The site on this YdhG-like domain-containing protein from Gammaproteobacteria posed a mixed chemical problem. Hydrophobic side chains lay among aspartates, a lysine and exposed backbone, so a partner had to cover nonpolar surface while satisfying the polar groups beside it.

Target sequence: MDFSTSDKVNDFLSDIQSISSEQFDMVIAIRDIFLKANEELVEGIKYDGLVFNVSNILVGGIYTYKEHISIEFSNGANFIDTDSVLEGSGKKRRHLKIYESDDISQKNIAYFVNQAVNN

Starting nanobody: EVQLLESGGGEVQPGGSLRLSCAASGFTLSSYVMHWYRQAPGKQREWVSTIFSDGSTLYASSVKGRFTISRDNAKNTLYLQMSSLRAEDTAVYYCAKNRTTPPKIAGAKYWGQGTLVTVKP

Computed backbone of the complex, before any changes:
């Protein structure tokens, strides 16, 4: 089943699907949030994750771990984050951890994705 | 240099058992997520089992209860103990190593060359 025009993305998603259908469903939902937020996004595989670029600039990515999914934002330190829900102590990068499907809406992922892709 | 060398394949009768080995060199096996995959003739490569660095394991539903992934850290070797073998288990079996140490379930992997398991009808 082809999800993307990228063979690397298809291999990545198929692998997750075989190992954890629950994580697969969450990755697909988060990927859809990214792709809907900016029509110029280009998805790819980098750093062992599904990453998104705007004009060849990496803006964010989705990484699958044993017990959670991490959504990373390359410039998340500059985001409006009134409730301080973004994690990370680095100069630019911030992330959100997603443990279950309800976290996708409860942690307002679309809000942060919009900031990542529409600076 | 990362190397993964599978062995222990062969011909076996239905209901039989085999133990596959994957000798690892160039890295400490227990620090990485390790996997077994298999590829039957004419089919896509299929995930079989995973062992994480903390020792926890996952299995494909088709092999759960029949296959056991394990490792011997002193020998730097990964194992797949297969029992109650069936014709549909006939495949080339591959050892795979995640490229990095974080416990990711997907991402770039190093692959071995494979070892053939044939379950006679």

All structures and outcomes came from computation rather than experiment. Numbering is sequential along each chain, not by an antibody scheme.

Initially, the binder's CDR3 loop lay against the target's helical Phe12, Ile16 and Ile19, its Tyr47–Asp48 loop and its Thr64–Lys66 segment. CDR2 met target Lys66, while the framework reached the helix. Each step mutated the best design so far.

## Step 1: Ala106Val

Carrying Ala106Val, the binder was predicted to bind better than the starting design. This CDR3 residue still touched target Phe12 and Ile16 and now reached Asp15, plausibly covering the helix more fully. Elsewhere, binder Arg99 gained a salt bridge to target Asp48, while framework Tyr37 lost its hydrogen bond to Asp15. The mutation was kept.

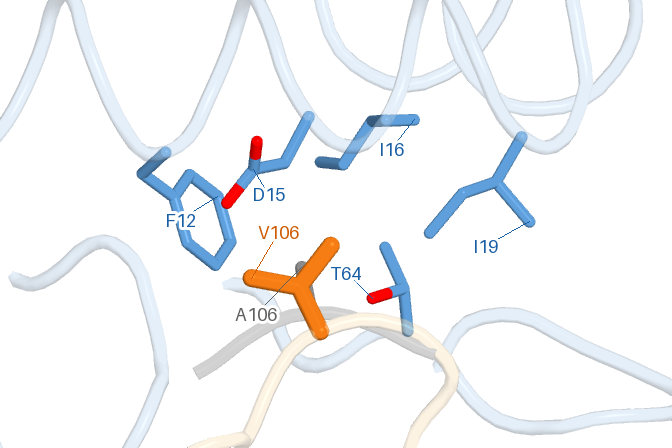
Ala106Val, with the old side chain gray, the new one orange, and target residues including Phe12, Asp15 and Ile16 blue. Here and below, any dashes link polar atoms that lie close in one sampled model; the description keeps to bonds found in a majority of the models.

## Step 2: Lys104Tyr

Here Lys104Tyr in CDR3 was examined, and predicted binding was greatly diminished. Lysine had touched target Tyr65 and hydrogen-bonded to the Tyr47 backbone. Tyrosine lost that bond but added contacts with target Asp48, Tyr63 and Thr64. The contacts alone did not explain so large a decline.

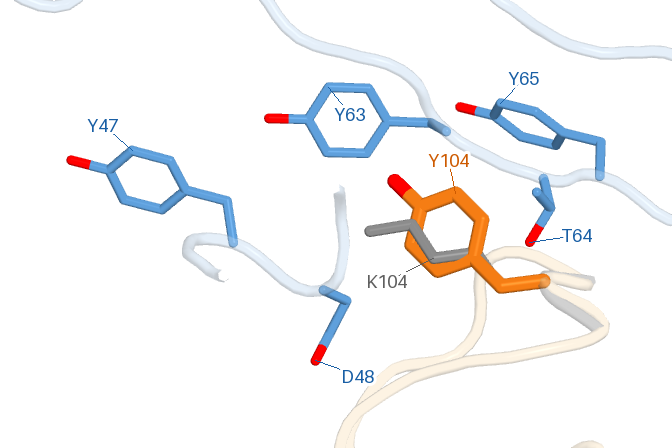
Lys104Tyr beside target Tyr47, Asp48, Tyr63 and Tyr65.

## Step 3: Val106Ser

In the modelled complex, Val106Ser was an affinity-reducing change. Serine hydrogen-bonded to target Asp15 and the Phe12 backbone, while binder Arg99 lost its salt bridge. The new bonds may not have repaid the cost of stripping water from a hydroxyl beside hydrophobic residues.

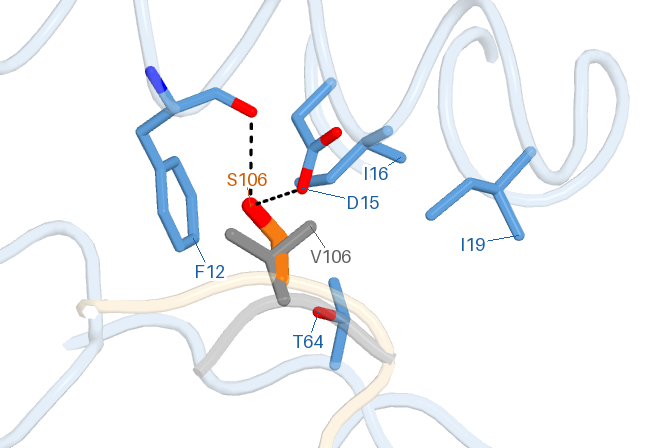
Val106Ser beside target Phe12, Asp15 and Ile16.

## Step 4: Ser56Ala and Val106Trp

With Ser56Ala and Val106Trp, predicted binding got much worse, and no reliable complex emerged. Alanine removed the CDR2 hydroxyl that had bonded to target Lys66, and tryptophan may have been too bulky against target Phe12 and Ile16. Their effects could not be separated.

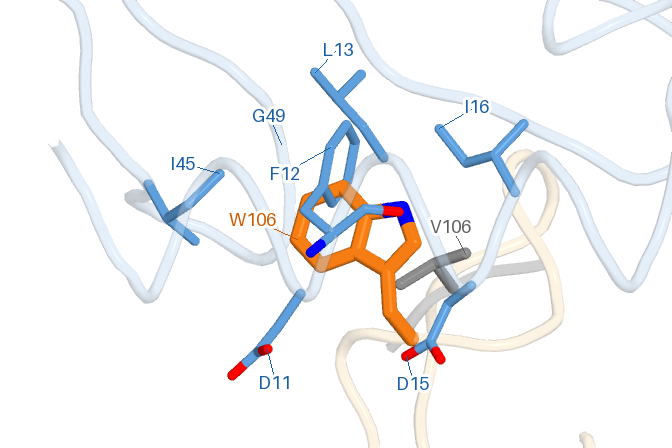
Val106Trp laid onto the earlier pose, near target Phe12, Asp15 and Ile16.

## Step 5: Arg99Trp and Gly107Lys

Carrying Arg99Trp and Gly107Lys in CDR3, the binder was expected to bind far worse, and its placement became uncertain. Tryptophan could not replace arginine's salt bridge to target Asp48. Glycine had only grazed that aspartate, but its backbone freedom may have mattered to the loop.

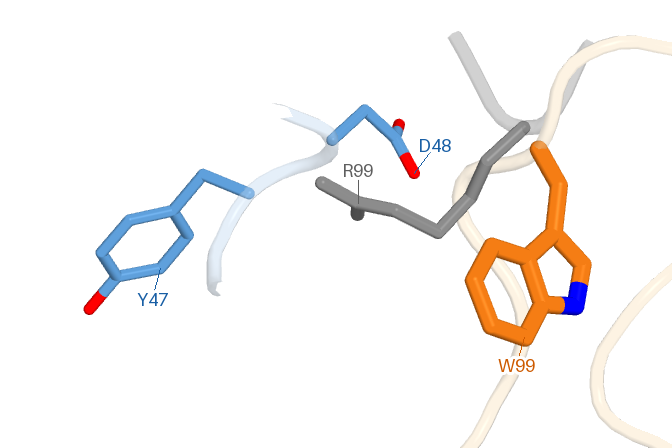
Arg99Trp laid onto the earlier pose, near target Tyr47 and Asp48.

## Step 6: Phe52Leu and Ser56Asn

Phe52Leu and Ser56Asn were examined together, and computed binding fell sharply. The original CDR2 residues had held target Lys66 through packing and a hydrogen bond. Reshaping both perhaps disrupted that arrangement, although no dependable structure was available to show it.

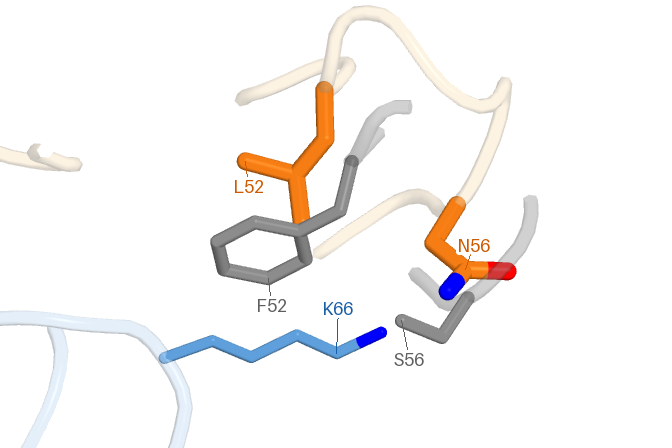
Phe52Leu and Ser56Asn with target Lys66.

## Step 7: Arg99Lys and Gly107Thr

The combination of Arg99Lys and Gly107Thr strongly reduced predicted affinity and left the binding geometry unresolved. Keeping a positive charge for target Asp48 was therefore insufficient in this pair. Either arginine's particular geometry or glycine's flexibility could have been missed.

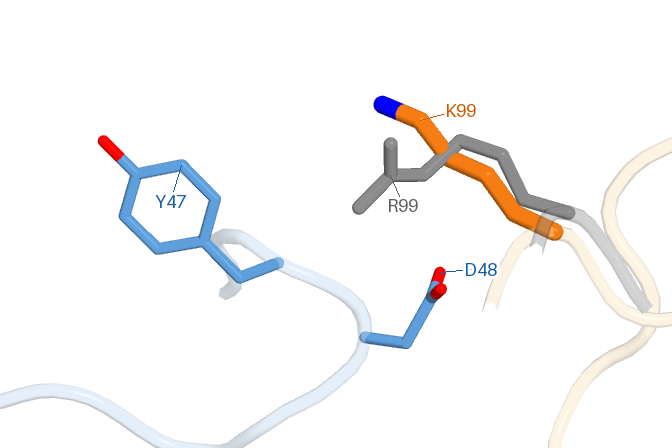
Arg99Lys laid onto the earlier pose, near target Tyr47 and Asp48.

## Step 8: Pro102Met and Lys104Tyr

When it came to Pro102Met and Lys104Tyr, predicted binding got better. Methionine, like proline, rested against target Tyr65, while tyrosine exchanged lysine's hydrogen bond for packing with target Asp48 and Tyr63. Tyrosine alone had fared badly in the same background, so its value depended on position 102. Removing proline's constraint perhaps let CDR3 accommodate the ring. Both mutations were kept.

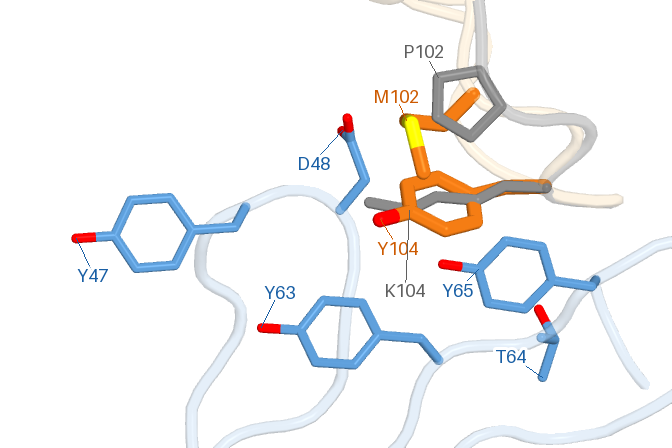
Pro102Met and Lys104Tyr beside target Asp48, Tyr63 and Tyr65.

## Step 9: Asp54Gln and Thr100Arg

Carrying Asp54Gln and Thr100Arg, the binder was predicted to bind far worse than the best design so far. In CDR3, Arg100 formed a salt bridge with target Asp48, but binder Arg99 lost its own. In CDR2, glutamine gave up the salt bridge to target Lys66, suggesting a net loss of charge pairing.

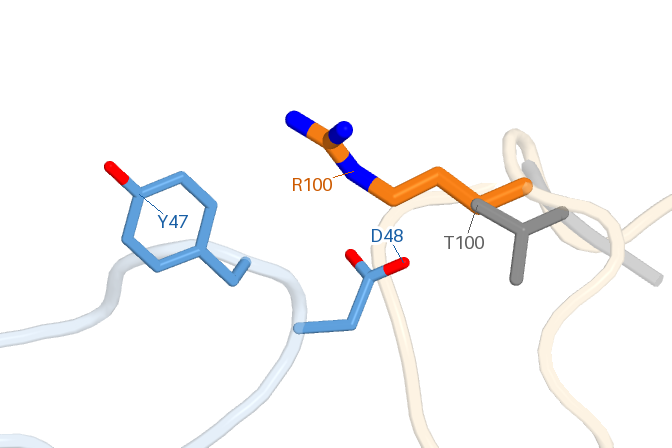
Thr100Arg beside target Tyr47 and Asp48.

## Step 10: Leu58Met and Thr100Lys

Here Leu58Met and Thr100Lys were examined, and modelled binding was much diminished. Both positions had been peripheral, but now the CDR2 methionine touched target Lys66 and the lysine touched target Asp48. Binder Asp54 and Arg99 lost their salt bridges to those same residues, which may have outweighed the added packing.

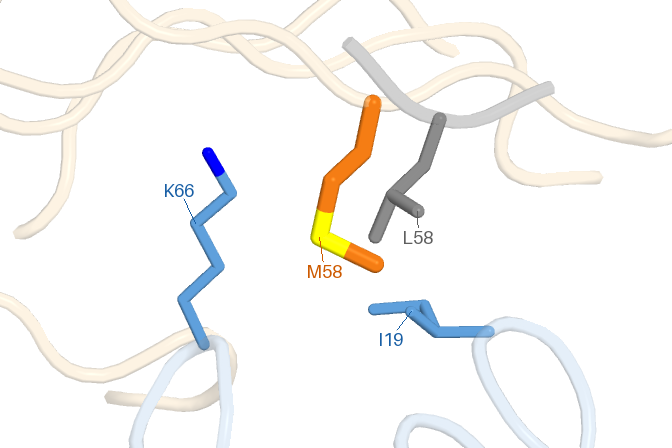
Leu58Met near target Ile19 and Lys66.

## Step 11: Ser56Thr and Ile105Pro

Together, Ser56Thr and Ile105Pro were computed to be strongly affinity-reducing, with no trustworthy pose. Binder Ile105 had touched target Ile19 and paired backbones with Thr64. Proline lacks an amide hydrogen and could have disrupted that pairing, though threonine might also have disturbed the bond to target Lys66.

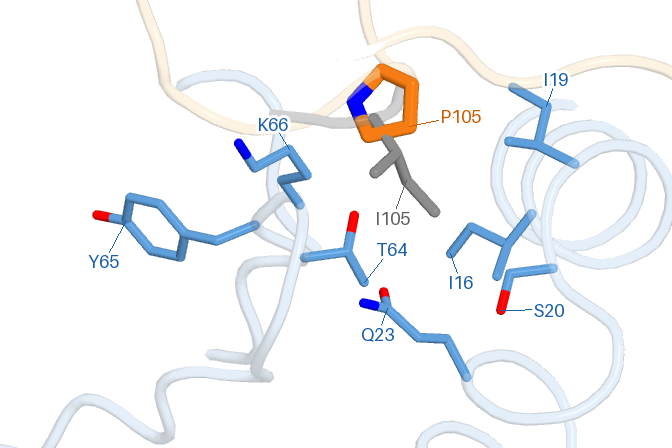
Ile105Pro laid onto the earlier pose, near target Ile19 and Thr64.

## Step 12: Phe52Ile and Pro103Arg

With Phe52Ile and Pro103Arg, predicted binding got far worse. Isoleucine still touched target Lys66, but the CDR3 arginine lost proline's packing against target Tyr65 and its backbone bond to Lys66. Binder Asp54 and Ser56 also lost their bonds to that lysine, suggesting a wider loosening.

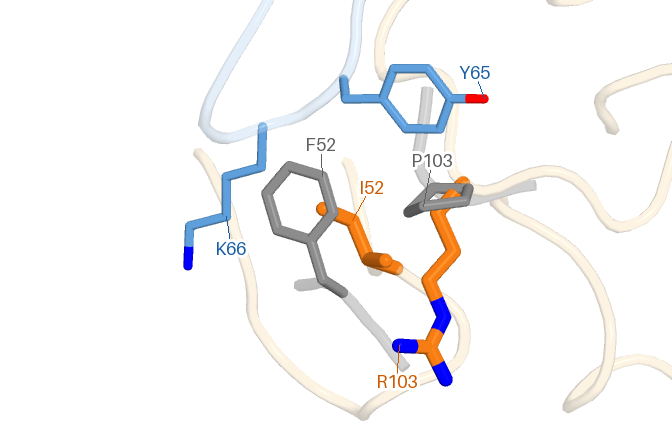
Phe52Ile and Pro103Arg beside target Tyr65 and Lys66.

## Step 13: Val106Arg

Carrying Val106Arg, the binder was expected to bind much worse. Arginine retained valine's neighbours and added a salt bridge to target Asp15, so lost contacts were no explanation. Confining a long, charged side chain beside target Phe12 and Ile16 was probably costly.

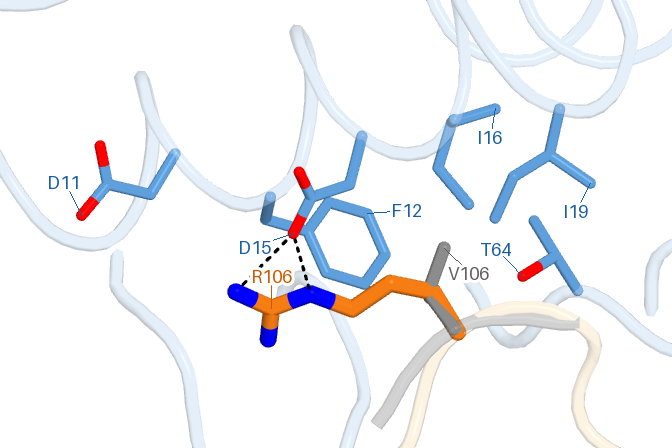
Val106Arg beside target Phe12, Asp15 and Ile16.

## Step 14: Phe52Tyr and Ser56Glu

Phe52Tyr and Ser56Glu were examined next, and predicted binding was diminished. Tyrosine preserved the packing against target Lys66, while glutamate replaced serine's hydrogen bond with a salt bridge. These apparently favorable contacts did not account for the decline.

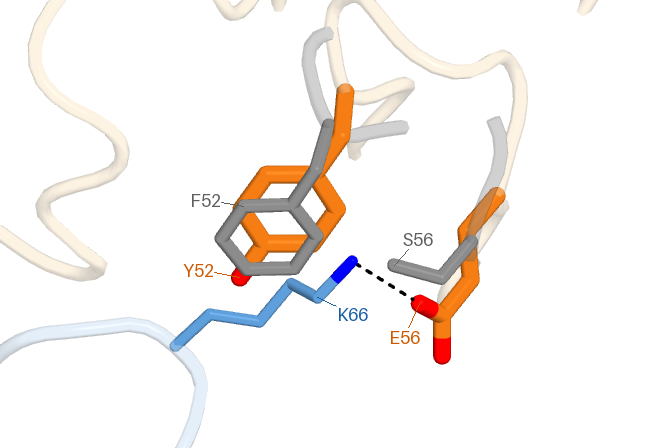
Phe52Tyr and Ser56Glu with target Lys66.

## Step 15: Arg99Glu and Val106Ala

In the modelled complex, Arg99Glu with Val106Ala was affinity-enhancing. Glu99 traded arginine's salt bridge for a hydrogen bond to the target's Tyr47 backbone and a backbone hydrogen bond to Asp48, despite the nearby like charge. Ala106 still touched target Phe12 and Ile16 but withdrew from Asp15, which framework Tyr37 and Arg45 now engaged.

Since valine had earlier outperformed alanine, the gain probably came from glutamate or from the combination. Both mutations were kept.

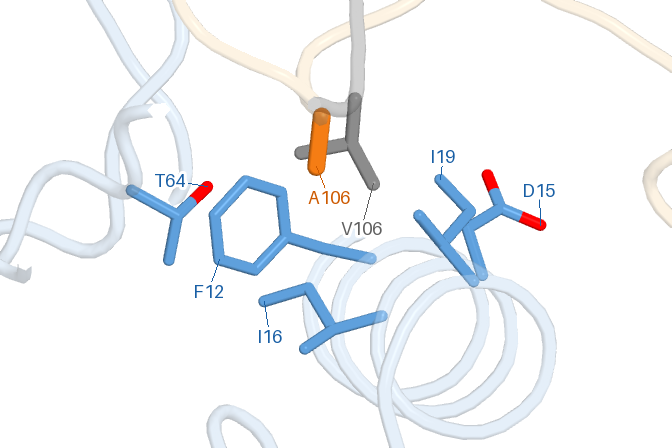
Val106Ala beside target Phe12, Asp15 and Ile16.

## Step 16: Ser56Thr and Thr100Gly

As for Ser56Thr with Thr100Gly, computed binding got much worse. Binder Thr100 had by now settled against target Tyr47 and Asp48, hydrogen-bonding to the latter, while Ser56 bonded to target Lys66. Neither replacement held a stable contact and the binder shifted, so either loss could have contributed.

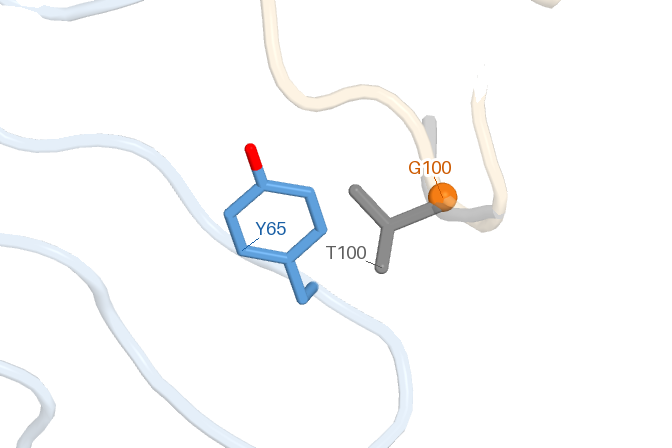
Thr100Gly, with the old binder laid onto the new pose and target Tyr65 shown.

## Step 17: Ile105Thr

Carrying Ile105Thr, the binder was predicted to bind far worse and could not be placed reliably. Isoleucine had spanned target Ile19 and the Thr64–Lys66 segment. Threonine is similarly branched and can make the same backbone bond, so the loss of hydrophobic bulk was the likely cause.

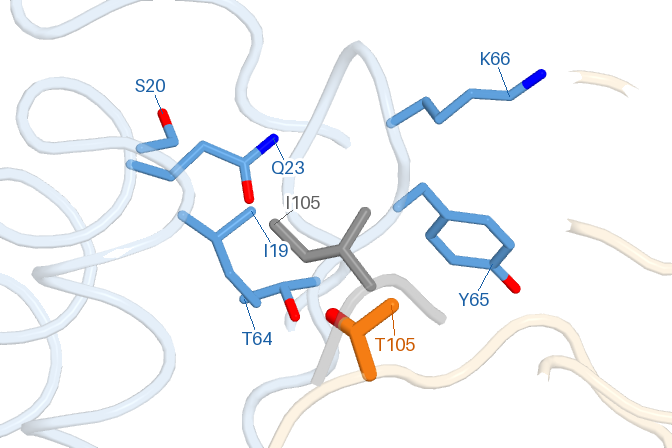
Ile105Thr laid onto the earlier pose, near target Ile19, Thr64, Tyr65 and Lys66.

## What the site favored

The best design overall came from step 15 and carried Arg99Glu, Pro102Met and Lys104Tyr, with position 106 back at alanine. It had a confidently modelled interface and was predicted to bind far better than the starting nanobody.

Final sequence: EVQLLESGGGEVQPGGSLRLSCAASGFTLSSYVMHWYRQAPGKQREWVSTIFSDGSTLYASSVKGRFTISRDNAKNTLYLQMSSLRAEDTAVYYCAKNETTMPYIAGAKYWGQGTLVTVKP

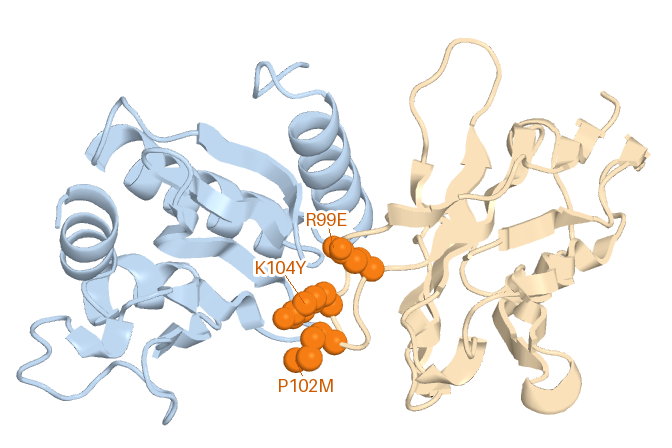
The final complex, with the target pale blue, the binder pale orange and the side chains changed by Arg99Glu, Pro102Met and Lys104Tyr as orange spheres.

The predictions favored a hydrophobic centre in CDR3: isoleucine at 105, against target Ile19 and backbone-paired with Thr64, and a small nonpolar residue at 106, against target Phe12 and Ile16. Binder Pro103 and Tyr104 covered target Tyr65, although tyrosine at 104 was favored only alongside Met102.

Around that centre, the preferred design met target Lys66 with aromatic Phe52, acidic Asp54 and the small hydroxyl side chain of Ser56. Binder Glu99 and Thr100 hydrogen-bonded to the target's Tyr47–Asp48 loop. Framework Tyr37 and Arg45 engaged target Asp15, and framework Trp47 covered target Ser18 and Ile19.

The predictions disfavored polar replacements at 105 and 106, and probably bulky ones at 106. Every variant that altered CDR2 or Gly107 also fared worse, although these mutations were tested only in pairs. An added salt bridge was no assurance of stronger predicted binding, which appeared to depend more on how neighbouring residues fitted together.